Substitutions in a nanobody against an Actinomycetota peroxiredoxin

Target peroxiredoxin: MSKAAISLTTGLEDAEKVTVAFLVAVGAAEAGRETLMFLTKEAVRLAVEGFPRAVACDGCPPLSDLMDRYAAAGGRYIACGVCVKAKAIDAATLLPNAEVAGTVQLWEWIGDEGATTFSF

Starting nanobody: EVQLVESGGGLVQPGRSLTLSCAASGFTVGNNFMGWYRQAPGKQRELVAAIVGSNIFYADSVKGRFTISRDNAKNSIYLQMNSLRPEDTALYYCAAHPRYRSSELYWGQGTQVTVSS

Predicted starting complex, target first:
């Protein structure tokens, strides 16, 4: 079963987009795919413990529940290092399944087999 | 019991400044999520600014004009609003999510900010 890579550039400013991106990522991870969310721009704040609590929309499942399911299914994050630095994010506050890295590490993770990709 | 009490709203002319305050009780602000939201008539409530630990978020519409801050000694957060515009007119809410009370975001009653000539 191929890997899944989900690119997300939007964070606290669009709760519906974030929720949909996590529904896709959870679906991939729970189906048994190795799954990575590549977080850039405002989305890097979603890897900071506490900030996802701001994500709410009518009819949306709680983002914290989706993130718990994602972690339990072995899902991981790469928070773009350029973005983390630009936004003065304290890397010590990141979630356990998140790492600060760049596109080199993203392509190493994808490897030779490739990945099914989604962009949000 | 978690309580959030906002203050500092009022009527001001465009280009002026206001500082909103939110005093928290029932939990320690500390490193917990705290945020300022606003709701204009007929619009959805939107996140304006948020702080968790040393990490800060601003909505694009307020970047460079608004500043969120935290004073742990007073168990409070603040929103300094500079260069106010008529489109900033809204009811402003303080919100909190104490880390170990995972099911809900707690809200204050709100404080009205009106920017008008």
């Amino acid at each position: 079963m191929s890997k899944a890579a989900i690119s997300l550039t939007t964070g606290l400013e669009d709760a519906e987009k974030v929720t949909v991106a996590f529904l896709v990522a959870v679906g991939a991870a729970e189906a048994g795919r190795e799954t990575l969310m590549f977080l850039t721009k405002e989305a890097v704040r979603l890897a900071v413990e506490g900030f996802p609590r701001a994500v709410a929309c009518d009819g949306c499942p709680p983002l914290s529940d989706l993130m718990d399911r994602y972690a339990a299914a072995g899902g991981r994050y790469i928070a773009c290092g350029v973005c983390v630095k630009a936004k003065a994010i304290d890397a010590a506050t990141l979630l356990p399944n998140a790492e600060v890295a760049g596109t080199v590490q993203l392509w190493e993770w994808i490897g030779d087999e490739g990945a099914t990709t989604f962009s949000f | 019991e978690v309580q959030l009490v906002e203050s500092g709203g009022g009527l001001v002319q465009p280009g002026r400044s206001l500082t909103l305050s939110c005093a928290a009780s029932g939990f320690t602000v500390g490193n917990n999520f705290m945020g300022w939201y606003r709701q204009a008539p007929g619009k959805q409530r939107e996140l304006v600014a948020a702080i968790v630990g040393s990490n800060i978020f601003y909505a694009d519409s307020v970047k460079g004009r608004f500043t969120i801050s935290r004073d742990n000694a007073k168990n409070s957060i603040y929103l300094q609003m500079n260069s106010l515009r008529p489109e900033d007119t809204a009811l402003y809410y303080c919100a909190a999510h104490p880390r170990y009370r995972s099911s809900e975001l707690y809200w204050g009653q709100g404080t009205q900010v009106t920017v008008s000539s």

The site on the target combined a nonpolar patch (Leu12, Val48, Gly50, Phe51 and Ala54) with polar and charged residues, including Glu42, Arg45, Glu49, Arg53, Asp90 and Thr93. The starting binder covered the patch mainly with CDR1 and CDR2, while CDR3 reached target Glu49 and Arg53. All structures and binding outcomes here were computed, not measured. Residues are numbered sequentially along each chain, without an antibody scheme, and each step was compared with the parent sequence, the best design up to that point.

The first step combined I56P and F57L in CDR2 and gave a far poorer predicted binder. In the parent, the backbone of Ile56 hydrogen-bonded to target Arg45, and Phe57 lay against target Leu12, Glu42, Arg45 and Phe51. The variant could not be placed reliably. Proline may have distorted the backbone, or leucine may have covered too little surface.

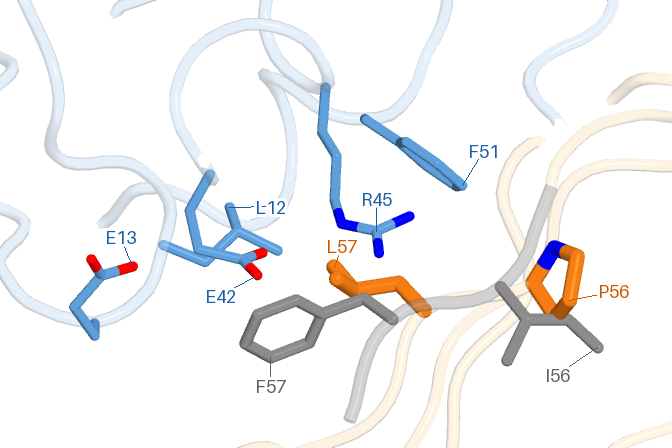
I56P and F57L near target Leu12, Arg45 and Phe51, with old side chains gray, new ones orange and target residues blue. Dashes in these pictures mark polar contacts in a single prediction; the text counts only contacts that most of the models share.

With V52K and N55H, also in CDR2, the nanobody was a much poorer predicted binder. Val52 had rested on target Gly50 and Phe51, while Asn55 had touched target Val48 and Phe51 and hydrogen-bonded to Thr93 and the Asp90 backbone. No dependable complex emerged, possibly because a charged lysine suited the nonpolar patch badly, although histidine could have contributed.

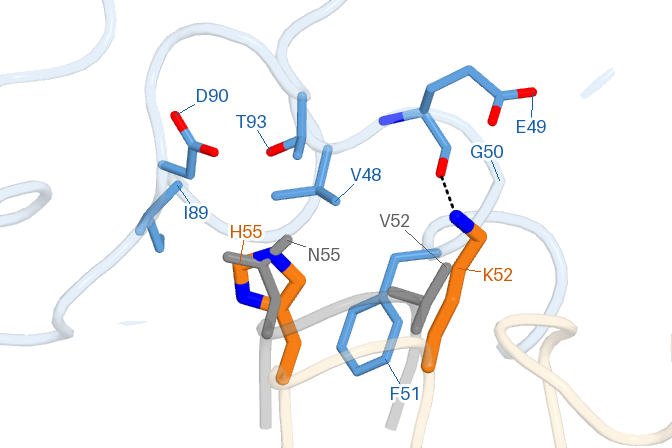
V52K and N55H beside target Gly50, Phe51, Asp90 and Thr93.

Pairing F33D in CDR1 with S102E in CDR3 produced a far poorer predicted binder. Phe33 had packed against target Phe51 and Ala54, whereas Ser102 only grazed target Arg53. The new contacts were uncertain, but exchanging a ring for a short carboxylate beside nonpolar residues was a plausible cause.

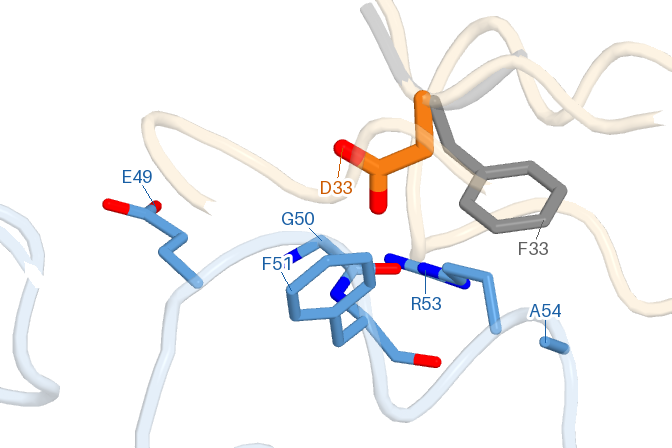
F33D laid onto the parent's pose, near target Phe51, Arg53 and Ala54.

V52Q together with N55H made a poorer predicted binder. Gln52 stayed on target Gly50 and Phe51 and added a hydrogen bond to the Glu49 backbone. His55 still met target Val48, Phe51 and Thr93 but lacked the bond to the Asp90 backbone. Elsewhere, binder Gln44 bonded to target Glu16, and binder Ala50 settled against target Phe51. These gains apparently did not offset the lost bond or the added polarity at position 52.

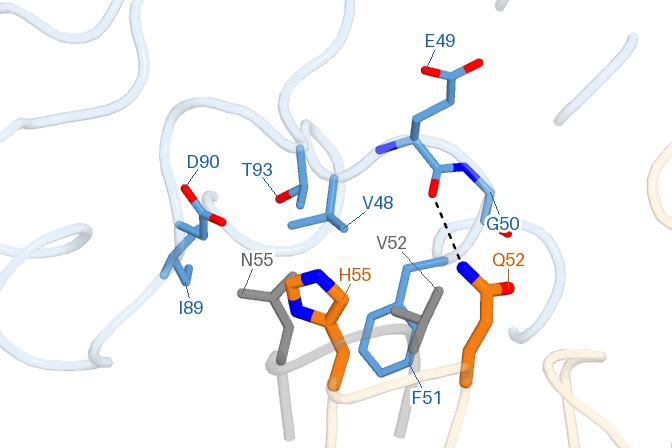
V52Q and N55H with target Glu49, Phe51, Asp90 and Thr93.

The CDR2 substitutions S54N and N55L yielded a much poorer predicted binder. Ser54 had made only marginal contact with target Asp90, so the likelier cause was leucine, whose side chain cannot form the hydrogen bonds of Asn55. The variant's placement was too uncertain to confirm this.

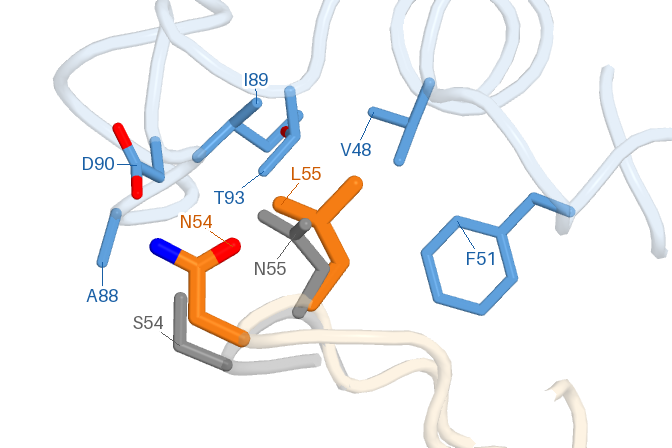
S54N and N55L laid onto the parent's pose, near target Val48, Asp90 and Thr93.

F57W alone gave a comparable predicted binder, and the parent was retained. Tryptophan preserved the packing against target Leu12, Arg45 and Phe51, reached Glu13 and hydrogen-bonded to Glu42. Binder Ala50 gained contact with target Phe51, but binder Asn55 lost its bond to the target Asp90 backbone. The larger ring seemed to fit without net benefit.

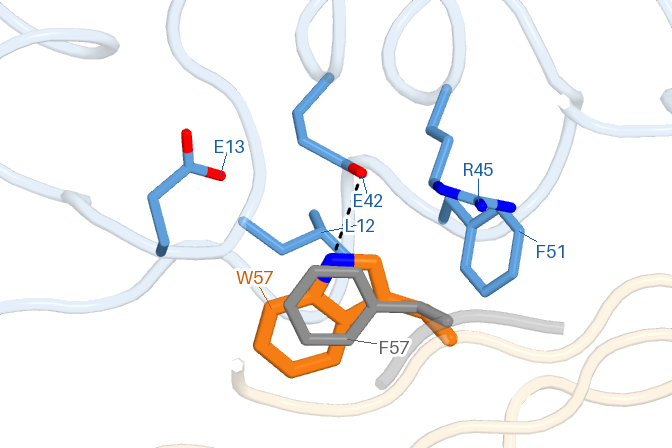
F57W among target Leu12, Glu13, Glu42, Arg45 and Phe51.

A variant carrying F33E and the CDR2 substitution A50M was a poorer predicted binder. Glu33 contacted target Gly50 and formed a salt bridge with Arg53, while Met50 took over the contacts with target Phe51 and Ala54 that Phe33 had made. This arrangement appeared to be worth less than a nonpolar residue at position 33, though neither substitution was tested alone.

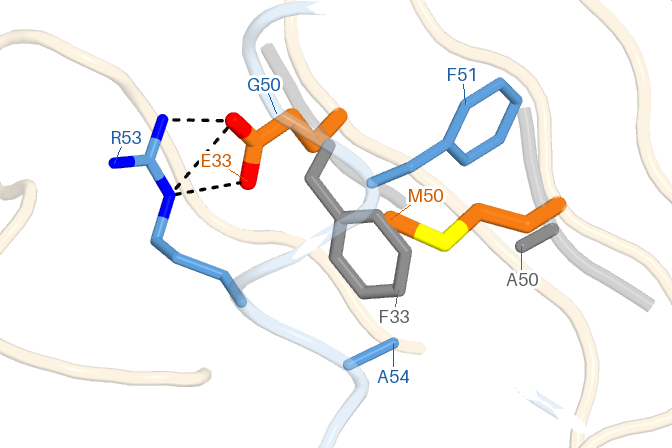
F33E and A50M facing target Gly50, Phe51, Arg53 and Ala54.

S54T with N55D resulted in a far poorer predicted binder, with no well-defined position on the target. Aspartate resembles asparagine in shape, but its side chain cannot donate a hydrogen bond and would bring negative charge near target Asp90. That may explain the loss, although a contribution from binder Thr54 could not be excluded.

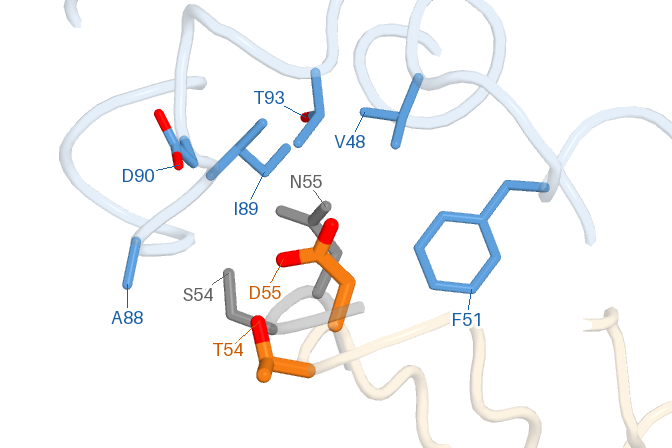
S54T and N55D near target Val48, Phe51, Asp90 and Thr93.

Introducing S54R and the CDR3 substitution H97Q left the nanobody about as good a predicted binder as before, and neither was kept. Arg54 turned a marginal contact with target Asp90 into a salt bridge, and Gln97 lay against target Arg53 as histidine had. The bridge may have added little, as is common when charges are exposed to water.

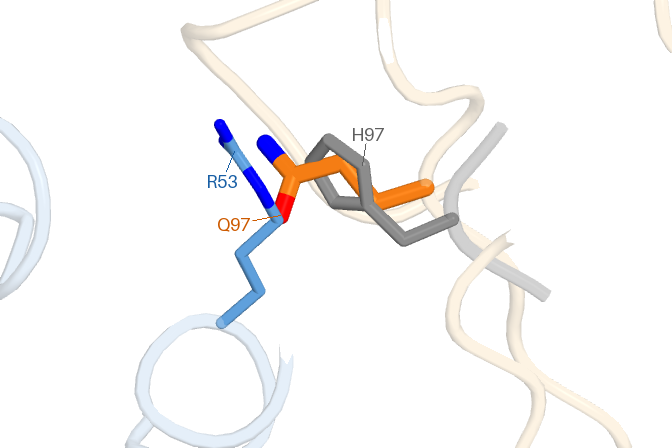
H97Q next to target Arg53.

G53H and F57Y, both in CDR2, gave a better predicted binder, which became the parent sequence. Gly53 had made no consistent contact, whereas His53 rested against target Thr93. Tyr57 met the same target residues as phenylalanine had: Leu12, Glu42, Arg45 and Phe51. The added histidine contact was one possible explanation, but the gain could be assigned only to the pair.

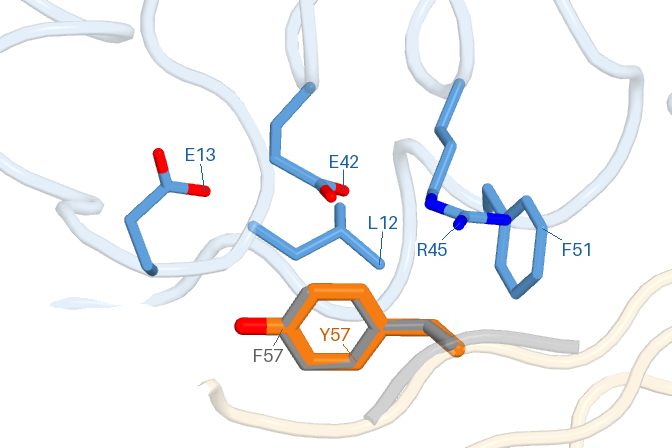
F57Y among target Leu12, Glu42, Arg45 and Phe51.

The single substitution Y57L made a far poorer predicted binder. The tyrosine ring had spanned target Leu12, Glu42, Arg45 and Phe51, and without it no reliable complex was obtained. Because leucine is also hydrophobic, the result suggested that this position needed the breadth and flatness of an aromatic ring.

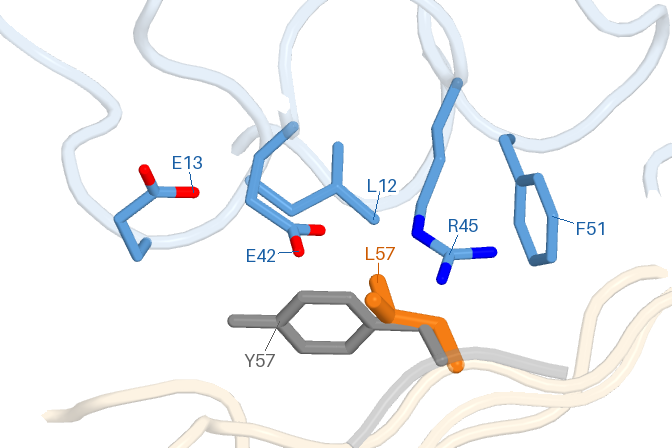
Y57L beside target Leu12, Arg45 and Phe51.

Y57E likewise produced a much poorer predicted binder, and its contacts could not be assigned. Glutamate removed the ring and would have set a negative charge near target Glu13 and Glu42, so repulsion may have compounded the loss of packing.

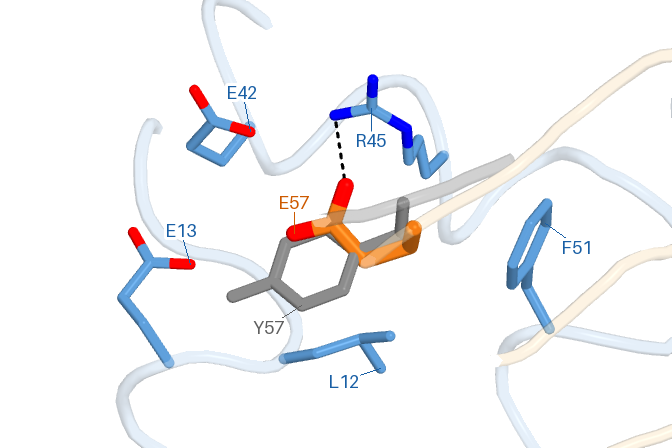
Y57E with target Glu13, Glu42, Arg45 and Phe51.

When Y57D was combined with P98G in CDR3, the result was a far poorer predicted binder with an uncertain orientation. Aspartate presumably shared the drawbacks of glutamate at position 57. Binder Pro98 had no persistent target contact, but glycine there could have loosened the loop.

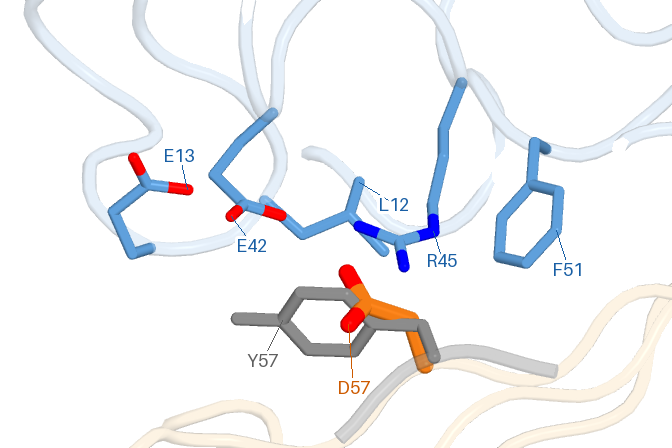
Y57D near target Leu12, Glu42, Arg45 and Phe51.

Y57Q and the CDR3 substitution S103R together gave a much poorer predicted binder. Ser103 had not engaged the target consistently, and the variant had no trustworthy placement. The outcome fitted the inference that even an uncharged side chain could not replace the ring, although the effect of Arg103 was not separated.

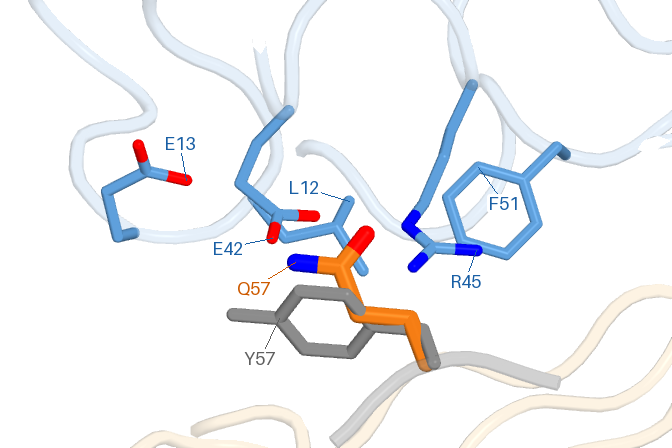
Y57Q alongside target Leu12, Glu42, Arg45 and Phe51.

With H97D alone, the nanobody was a better predicted binder, and the substitution was carried forward. In the parent, His97 lay against target Arg53 and hydrogen-bonded to it. Asp97 maintained the close contact and formed a salt bridge. Since neutral glutamine here, tested alongside S54R, had brought no gain, the complementary charge was the probable source of the improvement.

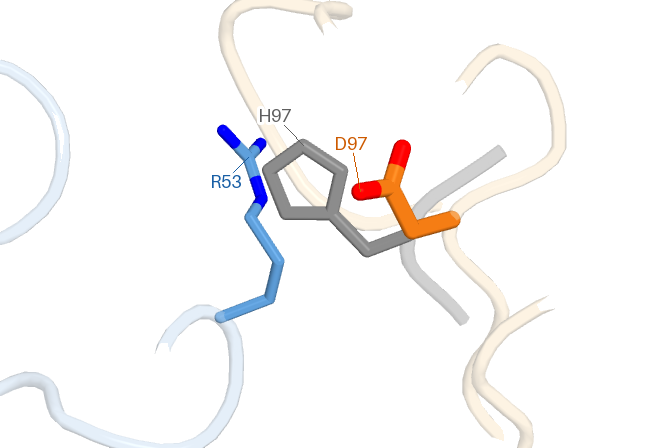
H97D next to target Arg53.

F33L, paired with Y100D in CDR3, yielded a better predicted binder, and both entered the parent sequence. Phe33 had been touching target Gly50, Phe51 and Ala54, whereas Leu33 touched Phe51, Arg53 and Ala54. Binder position 100 had no stable contact before or after. Elsewhere, binder Tyr37 gained a hydrogen bond to the target Ala54 backbone, binder His53 gained one to target Glu49, and binder Val52 closed onto target Gly50. Unlike the acidic residues tried at position 33, leucine remained nonpolar, and its smaller size may have allowed closer seating, although Asp100 could also have contributed.

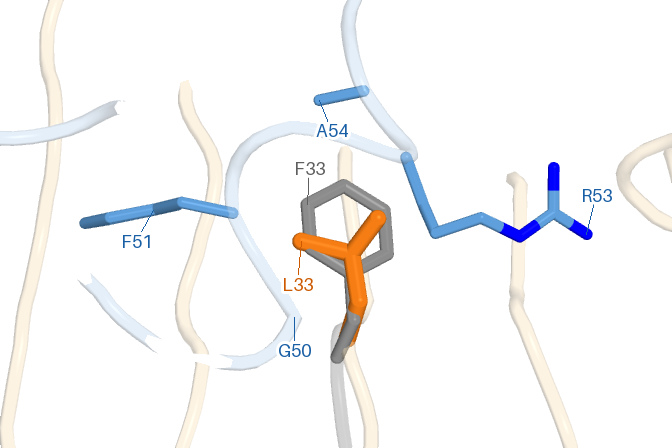
F33L facing target Gly50, Phe51, Arg53 and Ala54.

Combining Y57Q with R99Y in CDR3 made a far poorer predicted binder. Gln57 retained the contacts of tyrosine with target Leu12, Arg45 and Phe51, touched Glu42 and hydrogen-bonded to Glu13. Tyr99, however, offered nothing in place of the salt bridge from binder Arg99 to target Glu49. Binder Leu33, Val52 and His53 also lost their contacts with target Phe51, Gly50 and Glu49, respectively. Removing the ring, the bridge or both apparently loosened the wider interface.

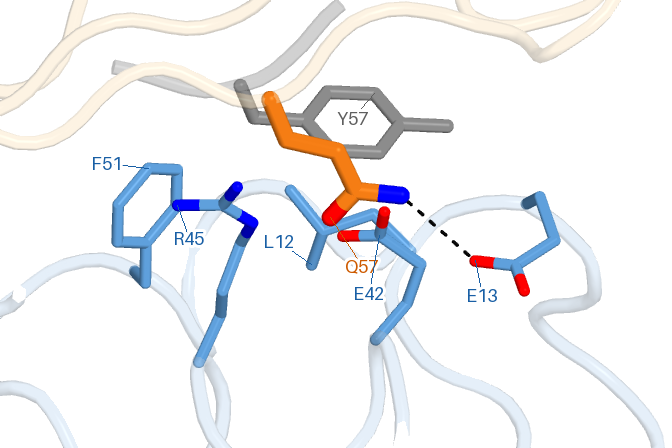
Y57Q among target Leu12, Glu13, Glu42, Arg45 and Phe51.

The best design overall carried F33L, G53H, F57Y, H97D and Y100D. It was a far better predicted binder than the starting nanobody, and its interface was modelled with confidence.

Final nanobody: EVQLVESGGGLVQPGRSLTLSCAASGFTVGNNLMGWYRQAPGKQRELVAAIVHSNIYYADSVKGRFTISRDNAKNSIYLQMNSLRPEDTALYYCAADPRDRSSELYWGQGTQVTVSS

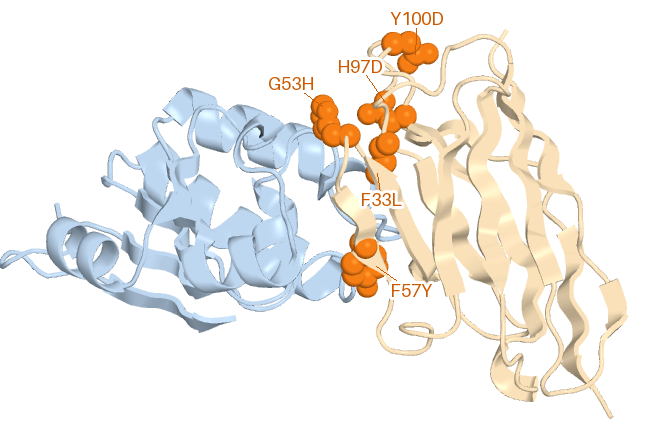
The final complex, with the target pale blue, the binder pale orange and side chains that differ from the start shown as orange spheres.

Taken together, the predictions favored a binder that surrounded target Phe51 with nonpolar surface. This came from an aromatic ring at position 57, valine at 52 and a hydrophobic residue at 33, with framework Leu47 covering target Leu12. Asparagine was preferred at 55, where it bonded to target Thr93 and the Asp90 backbone, although it was never replaced on its own. Around this core, the favored design matched the target's charges, with binder Asp97 opposite Arg53, binder Arg99 opposite Glu49 and binder Lys63 opposite Glu42. Binder Tyr37 and His53 added hydrogen bonds, while the backbone of binder residues 102 to 104 and the side chain of Leu105 further held target Arg53.

The predictions weighed most clearly against a nonaromatic residue at binder position 57. On the less direct evidence of paired substitutions, they also favored avoiding acidic residues at 33, long polar or charged residues at 52, and the loss of Asn55 or Arg99.